The target is a bacterial carrier domain-containing protein.

Target sequence: MTLEQKIALLAETIETDSKNLILARSLDSLDEWDSLALISLIGMFSKSFGRNIPVETLKEFKTVQDIVNEMHE

Starting nanobody (VHH), numbered sequentially along the chain: QVQLVESGGGLVQAGDSLRLACAASGITLSEHNVGWFRQAPGKEREYIARIFVRRGRAYYADSVKGRYTISRDNAKNTAYLQMNSLKPEDTANYYCAAIDRDIAGLPGGIGFYWGQGTQVTVSS

The two are predicted to dock like this:
């Protein structure tokens, strides 16, 4: 999966424009970064990558890059 | 305890308007992202509108854009969904949700609260 495909999948998952998802961007600066985004990410990692990432790990993410780094099988 | 109660649903004709309300207790809605969702029978739940903690910013799904308006009244701790130009395909159970942005401050780490829903039925 290319970086562009990962960004598109993430944008769909948290329901934001892919233009908002610059790798260095702080997640706290996204209005969409909330508890619904966490739930949606848990579902996306399980469905698309077969990974069950603990919510406590997701809460430690600071940037878009942190999410993209985990988007692998 | 947190409670969200939706109201304002009913049976209306195509082209009519309805205003849904979501009254909250146990939380302060102005501190939460607030969303409206709908679910028609046999369909997946659709996230149709949300109002962000940052004042004045709202998002709408393409299916309702231009017809629906989300708002809130902080004094009444209530969110609203104004639905205009209703169509039969808008028939669904409508839910409000309060969604916490302070992820670290929540018991169990996730603050997502639902109401029981209010039914909207639009006849042709």
């Amino acid at each position: 999966m290319t970086l562009e495909q990962k960004i598109a999948l993430l944008a769909e998952t948290i329901e934001t424009d892919s233009k908002n998802l610059i790798l260095a961007r702080s997640l706290d600066s996204l209005d969409e970064w909330d508890s619904l985004a966490l739930i949606s990410l848990i579902g996306m990692f399980s469905k698309s990558f077969g990974r069950n990432i603990p919510v406590e790990t997701l809460k430690e993410f600071k940037t878009v890059q942190d999410i993209v780094n985990e988007m692998h099988e | 305890q947190v409670q969200l109660v939706e109201s304002g649903g009913g049976l209306v004709q195509a082209g009519d308007s309805l205003r849904l309300a979501c009254a909250a207790s146990g939380i302060t809605l102005s501190e939460h992202n607030v969303g409206w969702f709908r679910q028609a029978p046999g369909k997946e739940r659709e996230y149709i509108a949300r109002i962000f903690v940052r004042r004045g910013r709202a998002y709408y799904a393409d299916s309702v854009k231009g017809r629906y308006t989300i708002s809130r009244d902080n004094a009444k701790n209530t969110a609203y969904l104004q639905m205009n130009s209703l169509k039969p395909e808008d028939t669904a159970n409508y839910y409000c949700a309060a969604i916490d942005r302070d992820i670290a401050g929540l018991p169990g780490g996730i603050g997502f609260y639902w109401g029981q829903g209010t039914q909207v039925t639009v006849s042709s």

All structures and binding effects described here are computed, and experiments would be needed to confirm them.

The first step is D100Y/I110R, in the binder's CDR3. D100 hydrogen-bonds to target S35 through its backbone, while I110 has no stable contact. Predicted binding is essentially unchanged, and the starting design remains the current lead. Y100 keeps the backbone bonds and R110 finds no partner, suggesting that neither side chain contributes much here.

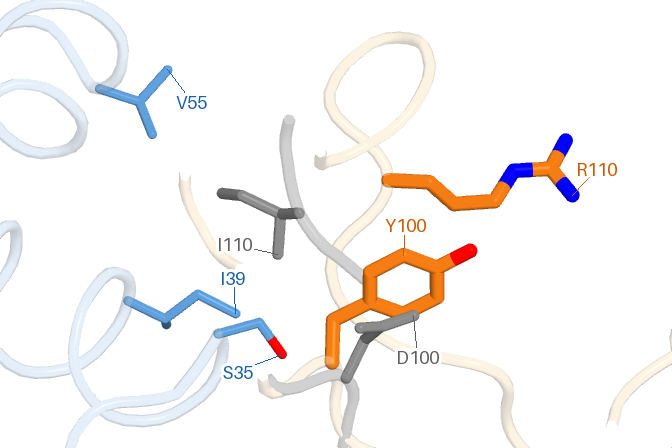
D100Y/I110R, with old side chains in gray, new ones in orange and target S35, I39 and V55 in blue. Here and below, any dashes link polar atoms that lie close in one sampled model; the description keeps to bonds found in a majority of the models.

I99L changes a CDR3 residue that rests against target D34, S35 and L36. The variant is a better predicted binder and becomes the current lead. L99 touches only D34 and L36, but farther along the loop, binder L106 and G109 now reach target K59, and I110 meets target S35. Moving the side-chain branch away from the backbone may let CDR3 settle more closely.

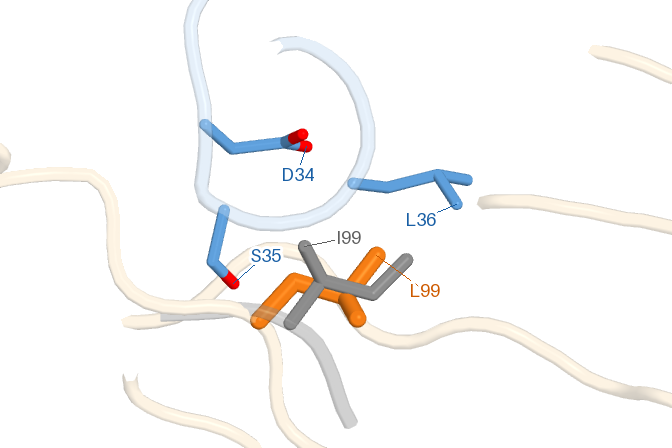
I99L beside target D34, S35 and L36.

D100P puts proline where the binder's backbone bonds to target S35. The mutation is predicted to be harmless but is not kept. P100 retains the backbone-to-backbone bond, though its other bonding to S35 lapses, and binder Y59 gains a hydrogen bond to target E15. The aspartate side chain again appears dispensable.

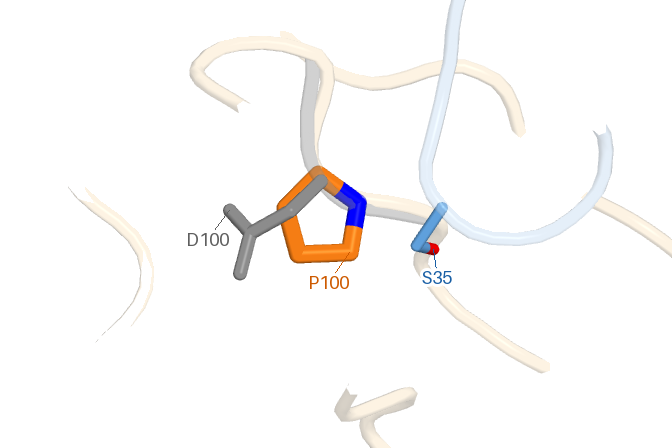
D100P beside target S35.

In H32Y/F112I, H32 of CDR1 has no lasting contact, and F112 of CDR3 covers target S35, L36 and I39. The result is a predicted gain, and both mutations are carried forward. Y32 is also unengaged, I112 lies against S35 and I39, and binder L106 leaves target K59. A smaller aliphatic group may fit this helical surface better, although an indirect effect of Y32 cannot be excluded.

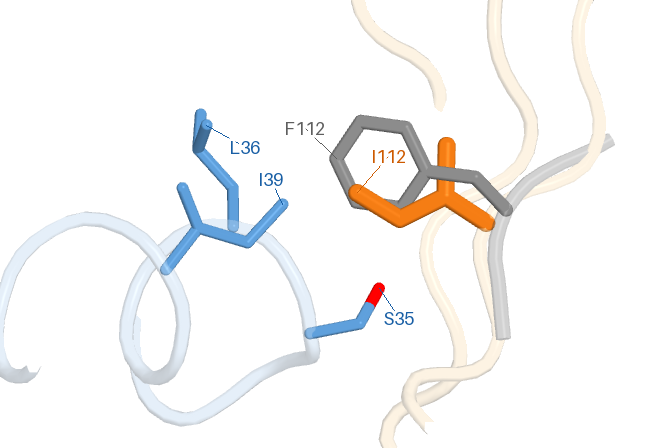
F112I with target S35, L36 and I39.

F52G/Y59I alters CDR2, where F52 lies over target D31 and E32, and Y59 touches target E15. A large predicted loss follows, and the current lead stands. G52 makes no stable contact, I59 shifts to E32, and binder R54 and R57 lose contacts with D31, including the R57 salt bridge. Removing both rings probably leaves the loop poorly supported against this acidic patch.

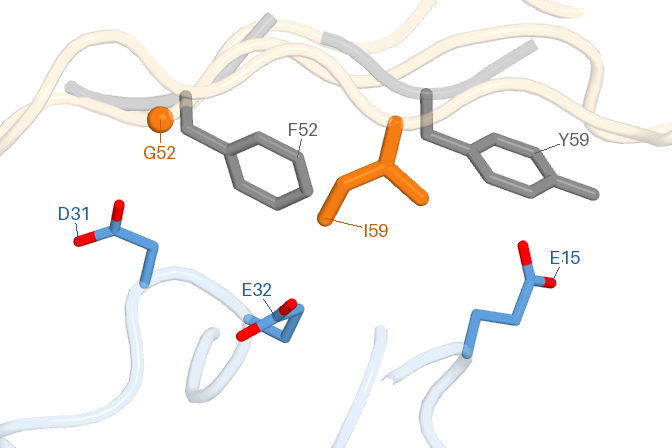
F52G/Y59I with target E15, D31 and E32.

R50Q/L99F replaces two residues that converge on target D34 and L36. R50 of CDR2 forms a salt bridge with D34 and touches L36, while L99 packs against both. This variant is a much poorer predicted binder and is dropped. Neither new residue holds a contact, and binder N33 and F37 lose their packing against the same target pair. Lost charge pairing, added bulk or both could be responsible.

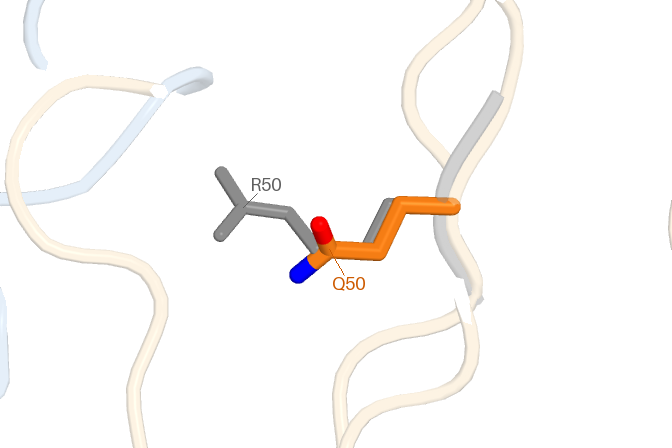
R50Q, with the old binder laid onto the new pose and no target residue near enough to draw.

I103Y enlarges a CDR3 side chain that sits against target W33, D34 and L38. It is predicted to be harmful and is not retained. Y103 keeps those neighbors, adds target S35 and K59, and hydrogen-bonds to W33 and the D34 backbone. These richer contacts do not explain the loss.

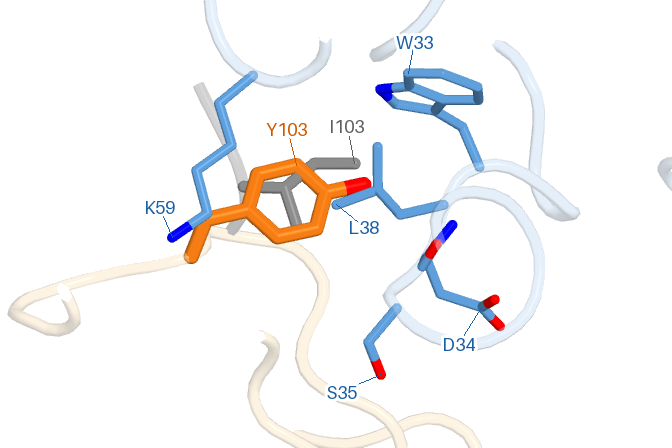
I103Y among target W33, D34, S35, L38 and K59.

The next step is F52L/I110D. F52 contacts target D31 and E32, and I110 by now lies along target S35, L38, I39 and V55. The pair is predicted to be helpful and enters the current lead. L52 preserves its packing, whereas D110 only grazes S35. Binder Y47 gains a hydrogen bond to target E15, and R50 gains a salt bridge to E15 and a bond to the E32 backbone. Meanwhile, binder R57 and R101 release target D31 and D28, respectively. The new polar contacts may outweigh those lost, but neither mutation can be credited alone.

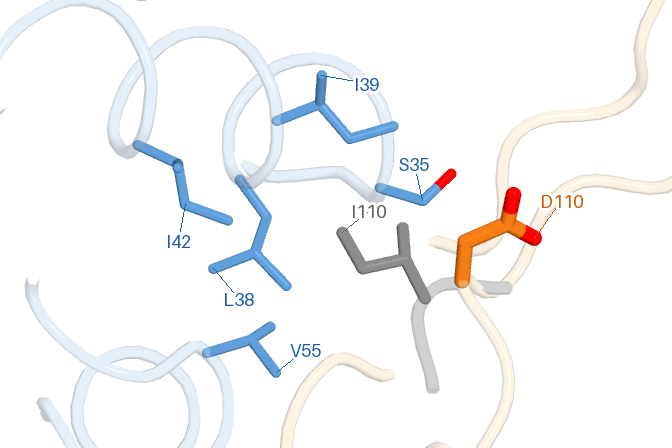
I110D with target S35, L38, I39, I42 and V55.

I112T introduces a hydroxyl where the binder touches target I39. The outcome is a predicted loss, so I112 stays. T112 hydrogen-bonds to target S35 instead, binder D100 loses a bond to that serine, and G109 gains one to target K59. The new bonds apparently do not make up for the missing hydrophobic contact.

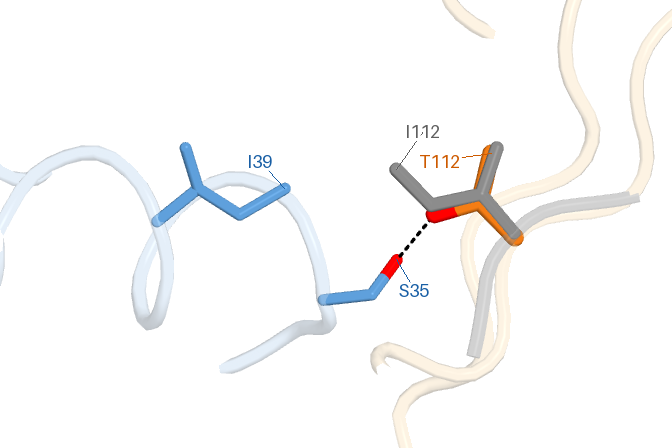
I112T beside target S35 and I39.

I112L places an isomer at the same contact with target I39. Predicted binding holds level, and the current lead is unchanged. L112 touches target S35 as well as I39, suggesting that hydrophobic character matters more here than the branching pattern.

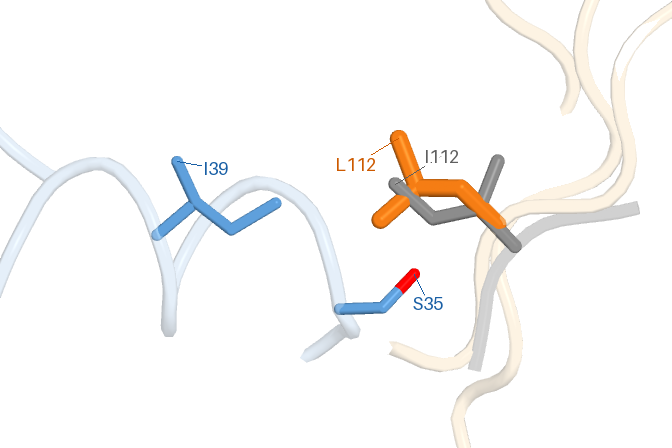
I112L beside target S35 and I39.

I103P changes the residue now lying against target W33, D34 and K59. The proline variant is a poorer predicted binder and is set aside. P103 reaches only D34, and binder A104 replaces L106 against K59. Proline probably covers too little surface and may also reshape the loop.

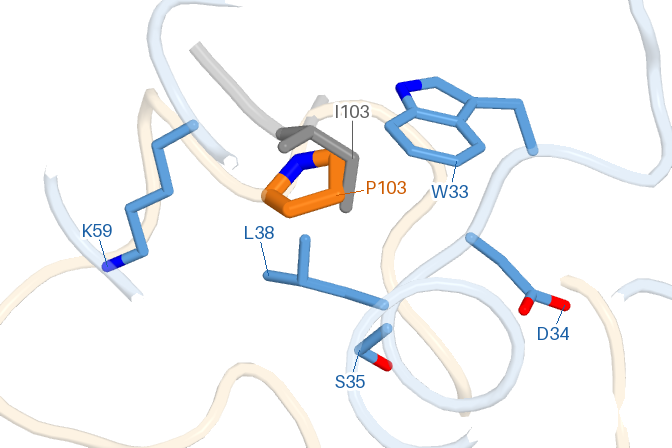
I103P among target W33, D34, S35, L38 and K59.

L99I restores the starting residue at the contact with target D34 and L36. The reversal is predicted to be harmful, and leucine is kept. I99 regains target S35, and binder Y59 and I103 pick up contacts, but binder N33 stops packing against D34. Leucine is thus favored in two backgrounds, probably because of its shape.

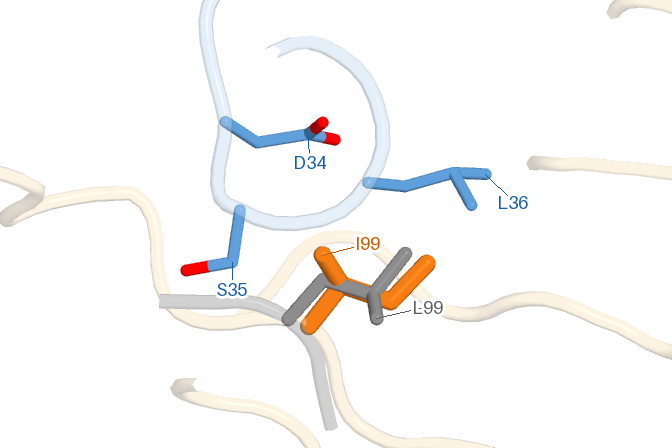
L99I beside target D34, S35 and L36.

D100T revisits the backbone link to target S35. Its predicted effect is neutral, and it is not adopted. T100 makes the same bonds as aspartate, which supports a mainly backbone role for this position.

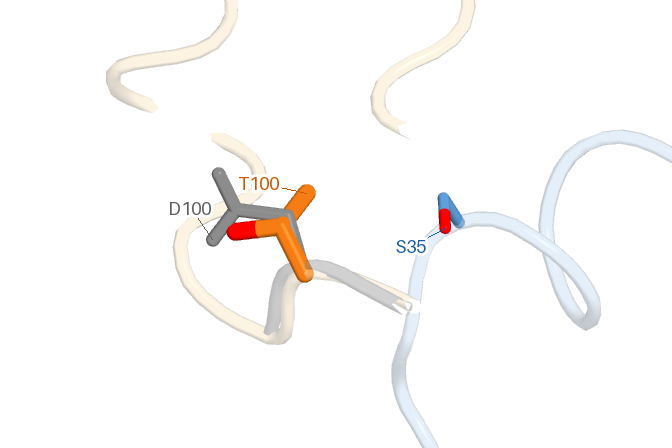
D100T beside target S35.

I112K puts a positive charge at the contact with target I39. The predicted loss is large, and the mutation is discarded. K112 has no stable partner, the backbone bond to target S35 passes from binder G111 to D110, and binder N33 and L106 lose packing. As with threonine, a polar group seems ill suited to this hydrophobic spot.

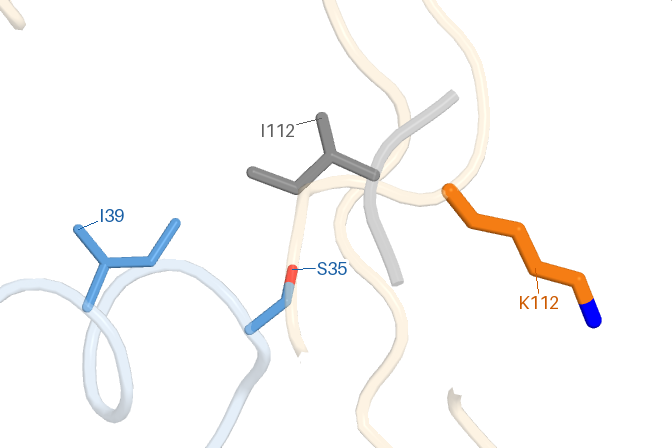
I112K beside target S35 and I39.

Y59W/R101Y spans CDR2 and CDR3. Y59 packs against and hydrogen-bonds to target E15 and E32, while R101 forms a salt bridge with target D31. The variant is a far poorer predicted binder and is not kept. It cannot be placed reliably on the target, so its contacts are unknown. Losing the hydroxyl or the positive charge beside acidic residues is a plausible cause.

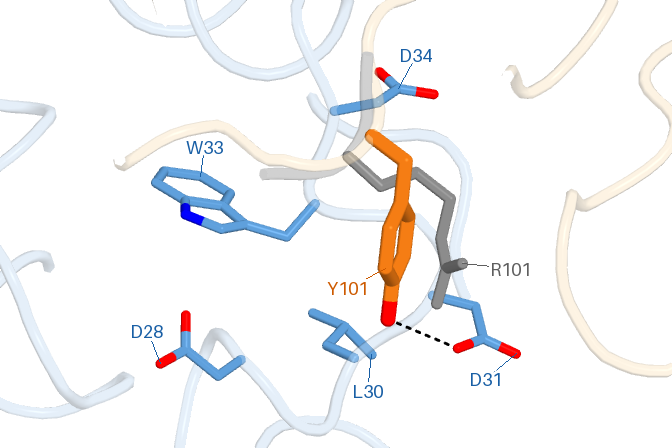
R101Y with target D28, L30, D31, W33 and D34.

In N33S/I103P, N33 of CDR1 hydrogen-bonds to the target D31 backbone and both bonds to and packs against target D34. I103 touches target W33, D34 and K59. The pair is predicted to be very harmful and is dropped. S33 keeps only the bond to D34, and P103 engages only K59. Because I103P alone costs less, shortening N33 probably adds to the damage.

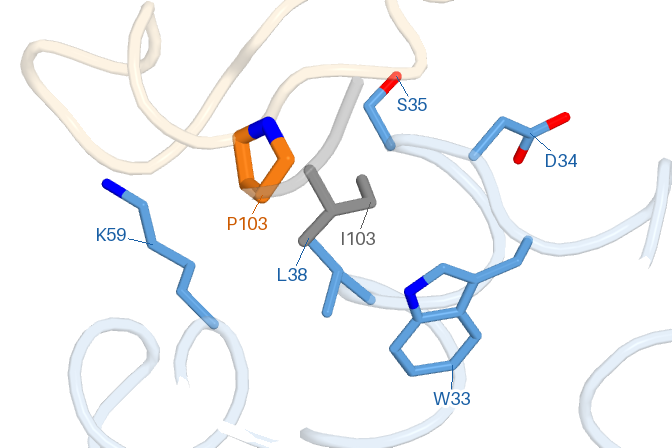
I103P with target W33, D34, S35, L38 and K59.

Y59M/G111E replaces the tyrosine bridging target E15 and E32, along with a CDR3 glycine whose backbone bonds to target S35. There is little predicted change, and the current lead stands. M59 still touches E15, binder R57 gains a bond to the E15 backbone, and E111 keeps the S35 bond. The tyrosine's hydrogen bonds therefore seem replaceable, at least in this pairing.

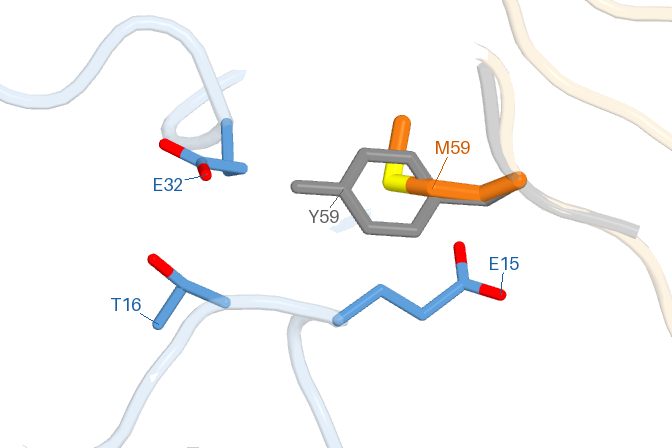
Y59M with target E15, T16 and E32.

G109V adds a side chain to a CDR3 position that only brushes target K59. It is predicted to be harmless but is not carried forward. V109 reaches target V55 and binder I103 meets target L38, while L106 leaves K59. These changes may simply offset each other.

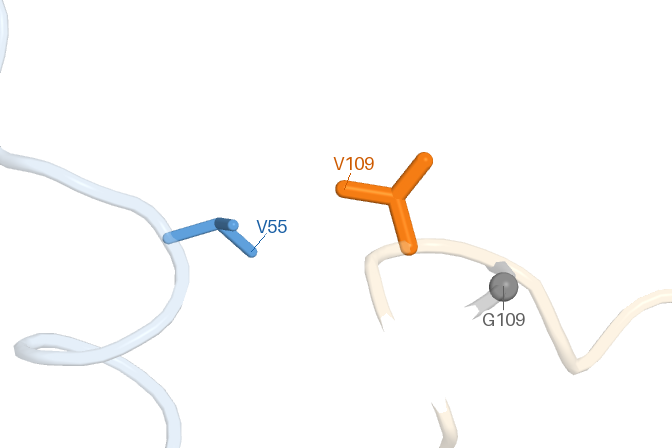
G109V beside target V55.

Y59R/L99Q alters both the tyrosine on target E15 and E32 and the leucine on target D34 and L36. It brings a large predicted loss and is rejected. No reliable binding arrangement emerges. A polar glutamine beside L36 may be unfavorable, but its effect cannot be separated from that of the arginine.

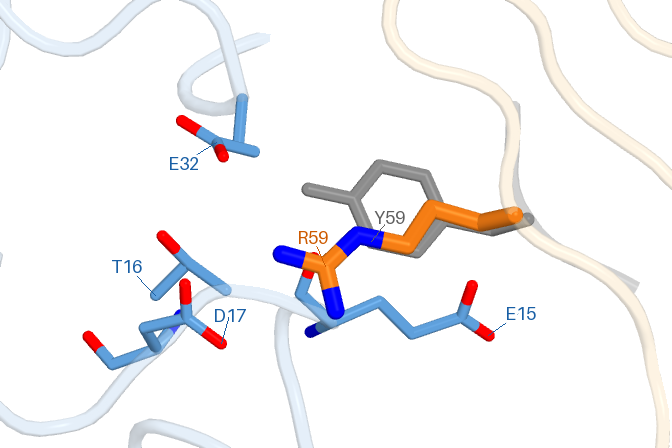
Y59R with target E15, T16, D17 and E32.

The best design overall carries H32Y/F52L/I99L/I110D/F112I. It is a far better predicted binder than the starting nanobody, and its interface is modelled with confidence.

Final sequence: QVQLVESGGGLVQAGDSLRLACAASGITLSEYNVGWFRQAPGKEREYIARILVRRGRAYYADSVKGRYTISRDNAKNTAYLQMNSLKPEDTANYYCAALDRDIAGLPGGDGIYWGQGTQVTVSS

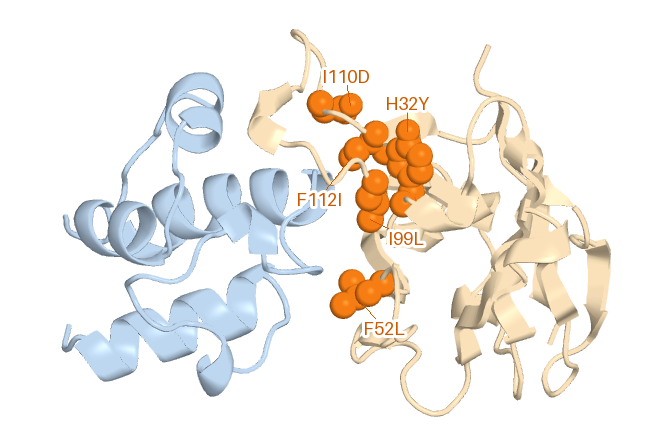
The final complex, with the target in pale blue, the binder in pale orange and side chains that differ from the start as orange spheres.

The predictions favor a binder that meets the target's acidic E15, D31, E32 and D34 with positive charges and hydrogen-bond donors. Binder R50, R54 and R101 supply the salt bridges, N33, Y47 and Y59 add hydrogen bonds, and L52 packs alongside. The adjoining target helix favors nonpolar partners: leucine at binder position 99, with framework F37 and Y47, against target L36, and isoleucine or leucine at 112 against target I39. Isoleucine at binder position 103 suits the surface formed by target W33, D34 and K59. Binder positions 100 and 111 hold target S35 through their backbones and tolerate the side chains tried.

The predictions disfavor polar or charged residues at binder position 112, tyrosine or proline at 103, and isoleucine at 99. Paired mutations also caution against removing R50 or R101, shortening N33, stripping the side chain from position 52, or placing phenylalanine or glutamine at 99, although none of these is tested alone.